Engineer: The target is peptidylprolyl isomerase from Gemmatimonadota, and the binder is a 90-residue miniprotein.

Target sequence: MSAGPARRALFRLLGLLPVALAAAGCTRSNPQVELRTRFGVVRIELDSARAPRTVANFLRYVDEGRYAGAAFYRVHHGEAQLMQPTVGVVQGGLWRGDSTRLLPPVPFESTRQTGLRHVDGTVSMAHFADPSSARAEFFIVLGEQPHLDFHDSTPAGMGYAAFGRVVEGMEIVRAIEQAPVRGELLRVPIPFRAARVK

Starting binder sequence: MLFFLFFSPSSFGNATKEEIKFFFEYAKLNLEDIFKRYKGSDEDYKEFKELIQEAYDSADPDDPEDIRKFFEEIEELLMLFYLLQLKKKK

Here is the predicted structure of the unmutated complex.
């Protein structure tokens, strides 16, 4: 009995069973995304186990093509720059893109919940005063910045939702951090294209 | 402006017309989400929508000082609305 009706019915029964077995046997591997710029590729690993909602939100932007026209556009140097020249953030997202590409805000996943921390190469979500206001805008951390972690339940103490880390191309992030600025805005934004790594 | 994207609003005095418009649209979405999440007052929501619109309408995109004021006003309005909804939730 090869590919007849009985075998297709068996696949449906095995489909139910393999769905249960596939769920039980799924390997948990963190998704990876490449952020491709004219300077090269920044590859990030997303911690879907620890920050599932933040990662799912970011992946929706990637998978649905919503980062079309996205760029790295902002650099912030820490006040301790003279003592620690690698301290700062590089921020990217839809900044001046089409606002119709924005999704609803992602529920906040604090570093207290996730156990993640803001260290060199951490990828994290920018937000307004409401910690649950993050949408498309994210930043990459240079140097250790524990003040971005959760400290308390006040708006000032909630911190930012870390959700990933740079695994390749951190030298590109450091170069972007040193690019010419007008205030904290890059004088020439650096467009990127985002895609899943298979 | 404690937590808005890690920036001083004065850093955006040279923002482009497109950047100003994007921030305005983003602010309107944020205001609506706060209102829906906390089931806020319809009157407060209407008032803050009008204040955000007025800030946008009165900003001259060719005047860096007006642009800086626009970003500062929007951040303050969003923060005040958010804190107001937190107080009422209590």
């Amino acid at each position: 009995m090869s590919a007849g009706p009985a075998r297709r019915a068996l696949f449906r029964l095995l489909g139910l069973l393999p769905v249960a077995l596939a769920a039980a046997g799924c390997t948990r591997s963190n998704p990876q995304v490449e952020l491709r710029t004219r300077f090269g590729v920044v590859r990030i690993e997303l911690d879907s186990a620890r920050a599932p909602r933040t990662v799912a939100n970011f992946l929706r932007y990637v998978d649905e093509g919503r980062y079309a026209g996205a760029a790295f556009y902002r650099v912030h140097h820490g006040e301790a720059q003279l003592m620690q020249p690698t301290v700062g953030v590089v921020q990217g997202g839809l900044w001046r893109g089409d606002s119709t590409r924005l999704l609803p805000p992602v529920p906040f996943e604090s570093t207290r919940q996730t156990g993640l921390r803001h260290v060199d190469g951490t990828v994290s979500m920018a937000h307004f005063a409401d910690p649950s206001s993050a949408r498309a805008e994210f930043f990459i951390v240079l140097g250790e910045q524990p003040h971005l972690d959760f400290h308390d339940s006040t708006p000032a103490g909630m911190g930012y939702a870390a959700f990933g880390r740079v695994v390749e191309g951190m030298e590109i992030v450091r170069a972007i951090e040193q690019a010419p600025v007008r205030g904290e805005l890059l004088r020439v934004p650096i467009p990127f294209r985002a895609a899943r790594v298979k | 402006m404690l937590f808005f994207l890690f920036f001083s609003p004065s850093s955006f005095g040279n923002a482009t017309k497109e950047e100003i418009k994007f921030f305005f649209e983003y602010a309107k979405l944020n205001l609506e989400d706060i209102f829906k999440r906390y089931k806020g007052s319809d009157e407060d929501y209407k008032e803050f929508k009008e204040l955000i619109q007025e800030a946008y309408d009165s900003a001259d995109p060719d005047d860096p000082e007006d642009i800086r004021k626009f970003f500062e006003e929007i951040e303050e309005l969003l923060m005040l609305f958010y804190l107001l909804q937190l107080k009422k939730k209590k």

Every structure and every outcome here is computed: nothing is measured in a lab, and each effect is called from how a structure prediction model scores the interface.

Engineer: The first step joins L5Y + E19D. L5 is in the binder's N-terminal loop and E19 is in its helix 2. What happens?

Analyst: Computed binding goes down, so the starting design remains the current lead. The contacts can't say why, because neither the start nor the variant settles into a docked pose the model trusts. L5Y swaps an aliphatic side chain for a larger aromatic one with a hydroxyl, while E19D keeps the negative charge on a shorter side chain. The two are tested together, so neither can be blamed alone.

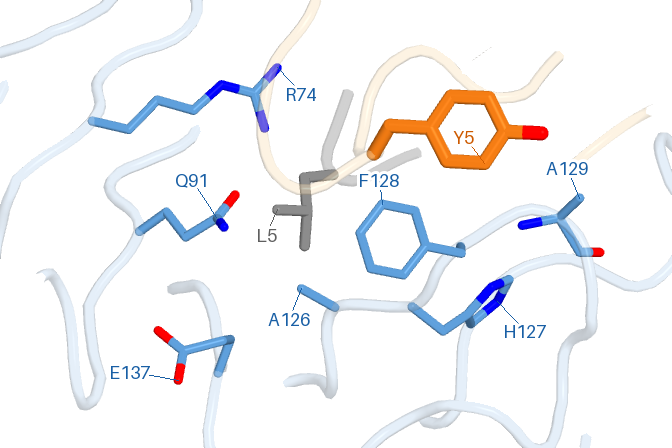
L5Y in close-up, with the old side chain in gray, the new one in orange and the target's residues, among them R74, F128 and A129, in blue. In every panel, a dashed line is a polar contact in that particular model; only those that persist from model to model count as bonds in the text.

Engineer: Next is F23R + L78E, again on the starting design. F23 is in helix 2 and L78 in helix 4. Both mutations put a charge where there was a hydrophobic side chain. Does the target accept that?

Analyst: The pair is disfavored by the calculation, and the current lead is still the start. There is no reliable pose before or after, so no contact can be read. One plausible inference is that losing two hydrophobic side chains at once costs packing, either within the binder or against the target. The step doesn't separate the two.

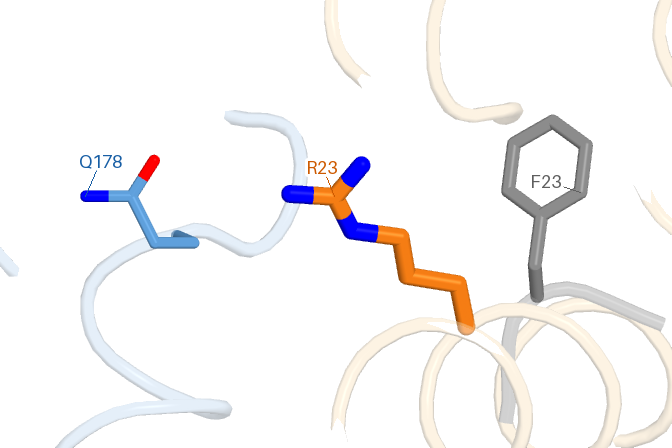
F23R in close-up, with the old binder laid onto the new pose and the target's Q178 drawn.

Engineer: F6H is a single mutation in the N-terminal loop. It trades a phenylalanine for a smaller, more polar ring. Better or worse?

Analyst: Neither, as computed binding hardly moves. The current lead doesn't change. The docking is still unresolved on both sides of the comparison, so the predictions give no structural reason for the tie.

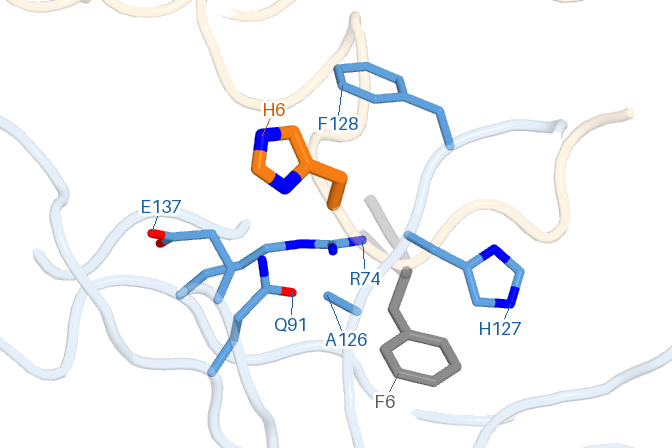
F6H in close-up, with the old binder laid onto the new pose and target residues including R74, H127 and F128 drawn.

Engineer: N14Y is also a single mutation, in the loop just before helix 2. A small polar amide becomes a large aromatic ring. What does that do?

Analyst: Computed binding goes up, and the N14Y design becomes the current lead. N14 has no trusted contact to compare with, but Y14 is modelled packing against the target's R182. A likely reason is that a broad aromatic ring sits well against a positively charged arginine side chain, with more surface to offer than asparagine has.

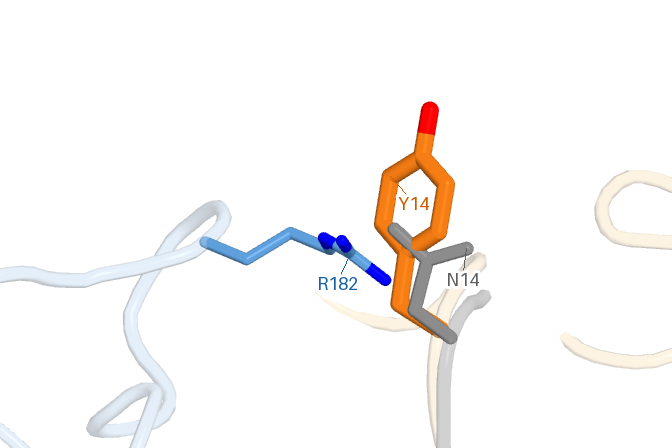
N14Y in close-up beside the target's R182.

Engineer: On that lead, N30T changes the middle of helix 2. Both side chains are polar and modest in size. Is there any difference?

Analyst: Yes, N30T is computed to be favorable, and it is carried forward. Residue 30 touches the target's F128 both before and after. Threonine has a methyl group where asparagine has an amide, which probably suits an aromatic neighbor better. Other contacts appear nearby in the new model: the binder's E25 packs on the target's S99, its I34 packs on D130, and the side chain of its Y26 hydrogen-bonds to the backbone of R135.

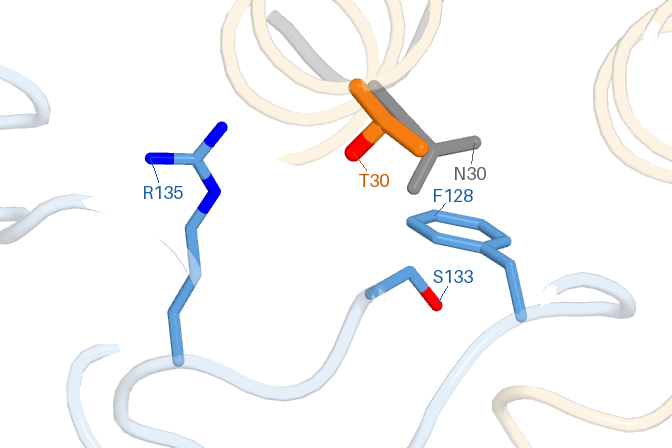
N30T in close-up, with the target's F128, S133 and R135 drawn.

Engineer: Now four at once: L5F + E19L + F22L + E25F. The first is in the N-terminal loop and the rest are in helix 2. Two acids become hydrophobic, and one phenylalanine shrinks to leucine. How does the lead take it?

Analyst: Badly. Computed binding goes down by a large margin, the confident pose disappears, and the N30T design stays in front. In that lead, E19 hydrogen-bonds to the target's W95 and forms a salt bridge with R96. F22 fills a site lined by the target's L94, W95, R96, G97, S99 and L102. L5 packs on R74 and bonds to it through its own backbone, and E25 rests on S99. Leucine at 19 has no charge to pair with R96, which is a probable part of the loss, but the four mutations can't be untangled.

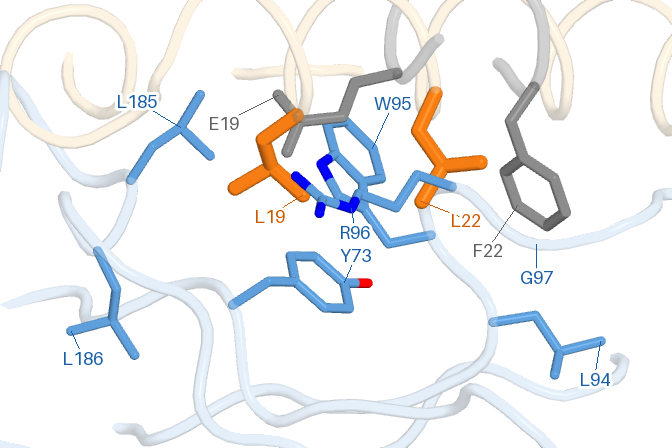
F22L and E19L in close-up, with the variant laid onto the earlier design's pose and target residues including L94, W95 and R96 drawn.

Engineer: Another set of four goes onto the same lead: F3H + F6I in the N-terminal loop, L29M + D33E in helix 2. D33E even keeps the charge. Does the set help?

Analyst: No, it is computed to be unfavorable, and the current lead holds. F3 packs on the target's F128 and A129 before the change, while H3 makes only slight contact with Y160. I6 gives up its predecessor's packing on H76 and Y160. At 29, methionine still reaches L102. E33 still packs on P105, but the salt bridge that D33 makes with R135 is gone. Nearby, the binder's F4 loses its contacts with H127, F128 and E137. The weaker aromatic packing from the loop is a reasonable suspect, though no single mutation is isolated.

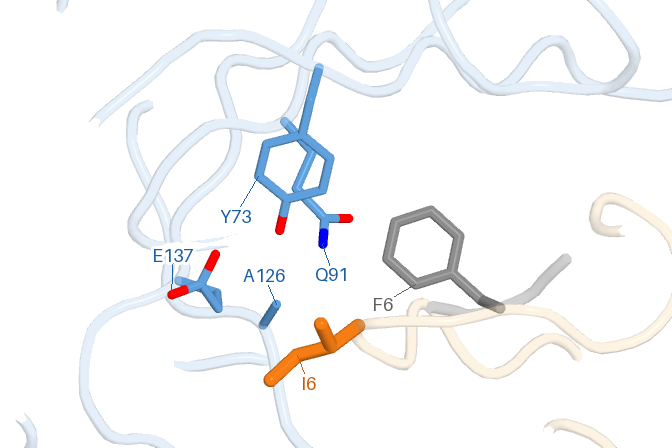
F6I in close-up, with the old binder laid onto the new pose and the target's Y73, Q91, A126 and E137 drawn.

Engineer: F4L + D33I goes onto the same lead. One mutation removes a ring from the loop, and the other replaces an acid in helix 2 with a hydrophobic side chain. What is the result?

Analyst: The pair is strongly disfavored by the calculation, and the trusted pose is lost again. The lead is unchanged. Before the step, F4 packs on the target's H127, F128 and E137 and pairs backbone to backbone with H127, while D33 packs on P105 and forms a salt bridge with R135. Isoleucine can't form that salt bridge, and leucine has no aromatic ring. Either loss could contribute, and the step doesn't say which matters more.

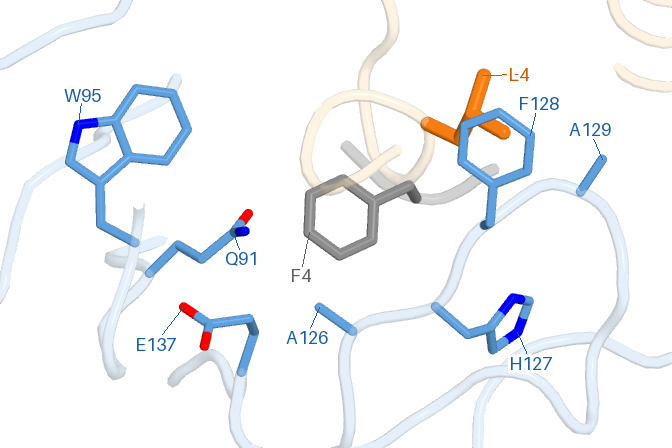
F4L in close-up, with target residues including W95, H127 and F128 drawn.

Engineer: F12Y, alone, is in the short helix 1. It adds only a hydroxyl to the ring. Does that matter?

Analyst: Computed binding stays about level, so the mutation isn't adopted. F12 packs on the target's W95 and L185, whereas Y12 shows no lasting contact. Losing that packing without a penalty suggests that the contact carries little weight in this version of the interface.

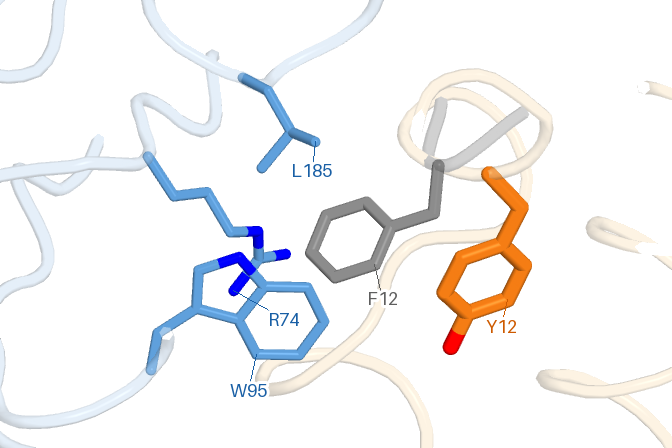
F12Y in close-up, with the target's R74, W95 and L185 drawn.

Engineer: F12Y comes back with company: F12Y + E25D + E75M, on the same lead. E25 is in helix 2 and E75 in helix 4. What now?

Analyst: This combination is favored by the calculation and becomes the current lead. F12Y is neutral alone, so the gain comes from the other two or from the combination. D25 keeps the packing on the target's S99 and adds a hydrogen bond to it, which fits a short acid beside a hydroxyl. M75 touches F128 as E75 does, but with a nonpolar side chain, a likelier match for an aromatic ring. How much each contributes is unknown.

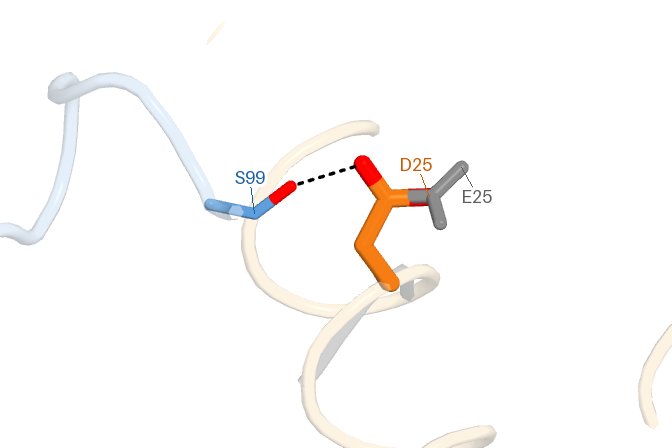
E25D in close-up beside the target's S99.

Engineer: Four more go onto the new lead: A27S + D33S in helix 2, E47K in helix 3 and M79E in helix 4. D33S removes a charge, and M79E adds one. Up or down?

Analyst: Up: the set is computed to be favorable, and all four mutations are carried forward. The contacts don't explain it well. S33 still packs on the target's P105 but lacks D33's salt bridge with R135. Residue 79 packs on A129 as either methionine or glutamate, and positions 27 and 47 have no steady target contact. The binder's Y12 now packs on W95, while its Y26 loses the hydrogen bond to the backbone of R135. The source of the gain stays open.

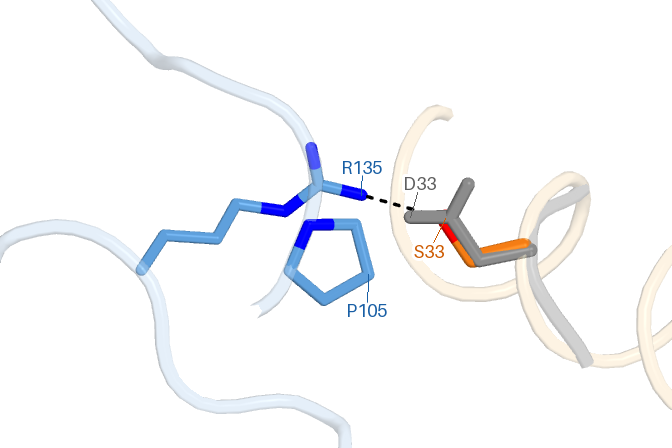
D33S in close-up, with the target's P105 and R135 drawn.

Engineer: I34T + R68A comes next. I34 is in helix 2, and R68 is in helix 4. What does the calculation say?

Analyst: Computed binding goes up once more, and this design takes over as the current lead. I34 only packs on the target's D130, whereas T34 hydrogen-bonds to it. A hydroxyl is a more natural partner for an acid than a purely hydrophobic side chain, so that is the likeliest reason. Residue 68 has no steady target contact in either form, so any part it plays is unexplained. The binder's R37 loses a hydrogen bond to the backbone of S132, evidently without cancelling the gain.

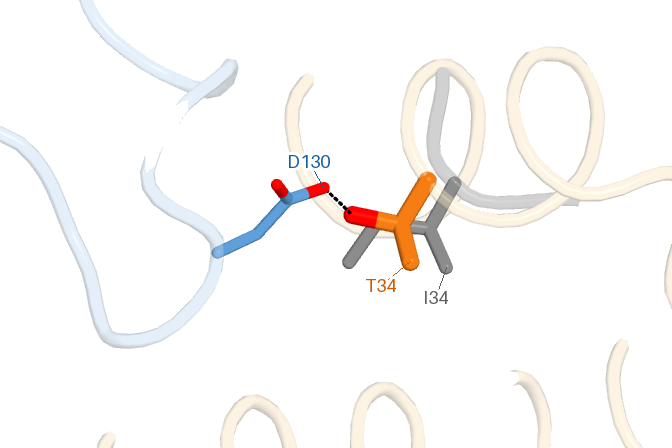
I34T in close-up beside the target's D130.

Engineer: A59L is a single mutation in a loop, from a small side chain to a bulkier hydrophobic one. Does it do anything?

Analyst: Practically nothing: computed binding is unchanged within the call, and the lead stays. Neither A59 nor L59 steadily touches the target, which agrees with a flat result. The binder's F3 does lose its packing on A126, with no clear effect.

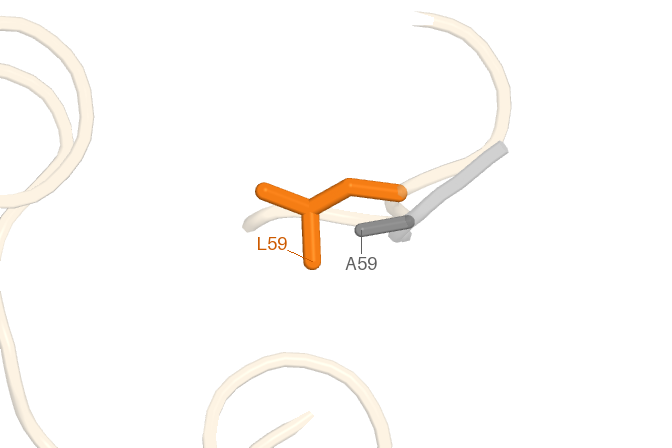
A59L in close-up, with no target residue close enough to be drawn.

Engineer: E79K reverses a charge in helix 4, on that same lead. Is the sign important there?

Analyst: Apparently not, since the calculation rates the two about equal. The lead keeps E79. Both side chains pack on the target's A129, a small nonpolar residue with no charge to favor one sign over the other. Two hydrogen bonds appear elsewhere, from the backbone of the binder's L5 to Y160 and from its R37 to the backbone of S132, yet the prediction doesn't improve.

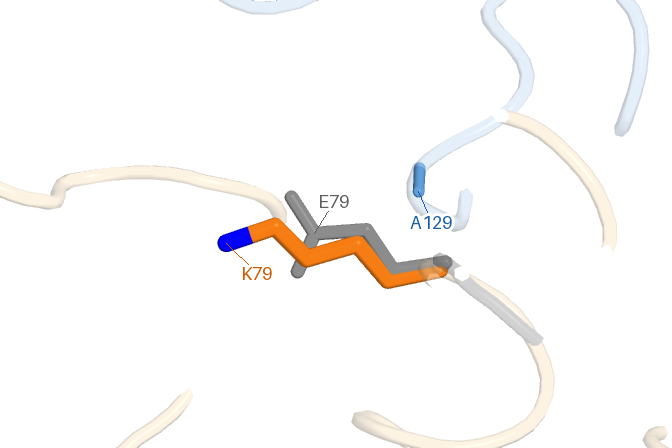
E79K in close-up beside the target's A129.

Engineer: S27L is in helix 2, again on that lead. A small polar residue becomes a large hydrophobic one. What follows?

Analyst: Computed binding falls sharply, and the confident pose goes with it. The lead stands. S27 has no steady target contact, so no lost contact accounts for the drop. Leucine's extra bulk may disturb the way helix 2 sits, but that is only an inference.

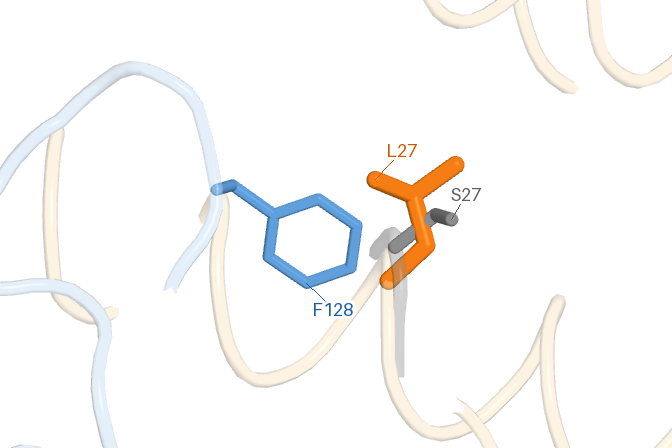
S27L in close-up, with the variant laid onto the earlier design's pose and the target's F128 drawn.

Engineer: Which design finishes as the overall best?

Analyst: The one from the I34T + R68A step. Its computed binding is far above the start's, and its predicted interface is confident.

Final binder sequence: MLFFLFFSPSSYGYATKEEIKFFFDYSKLTLESTFKRYKGSDEDYKKFKELIQEAYDSADPDDPEDIAKFFEEIMELLELFYLLQLKKKK

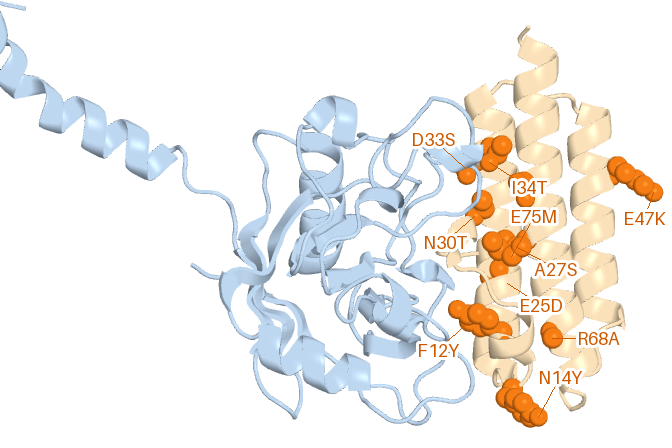
The whole final complex, with the target in pale blue, the binder in pale orange and the side chains that differ from the start as orange spheres.

Engineer: So what does this target want from a binder?

Analyst: The predictions favor aromatic side chains in the N-terminal loop. F3 packs into a pocket formed by the target's R74, V89, A126, F139 and Y160, and F4 covers F128 and A129. The sets that replace these rings score worse, though always alongside other mutations. Y14 against R182 has the clearest support, because it was tested alone.

Helix 2 carries the center and needs a mix. F22 fills the site around W95 and L102, and Y26 packs on L102 and F128. Acids suit two places: E19 beside W95 and R96, and D25 beside S99. Small or short polar side chains suit T30 on F128, S33 by P105 and R135, and T34 by D130. Helix 4 adds M75 and L78 against F128, and Y82 across A129, D130, P131 and P155.

What to avoid is a hydrophobic side chain in place of E19 or D33, although those warnings come from combined mutations. Bulk at position 27 is the firmer warning, since S27L fails in the calculation by itself. Positions 12, as phenylalanine or tyrosine, and 79, as glutamate or lysine, look tolerant.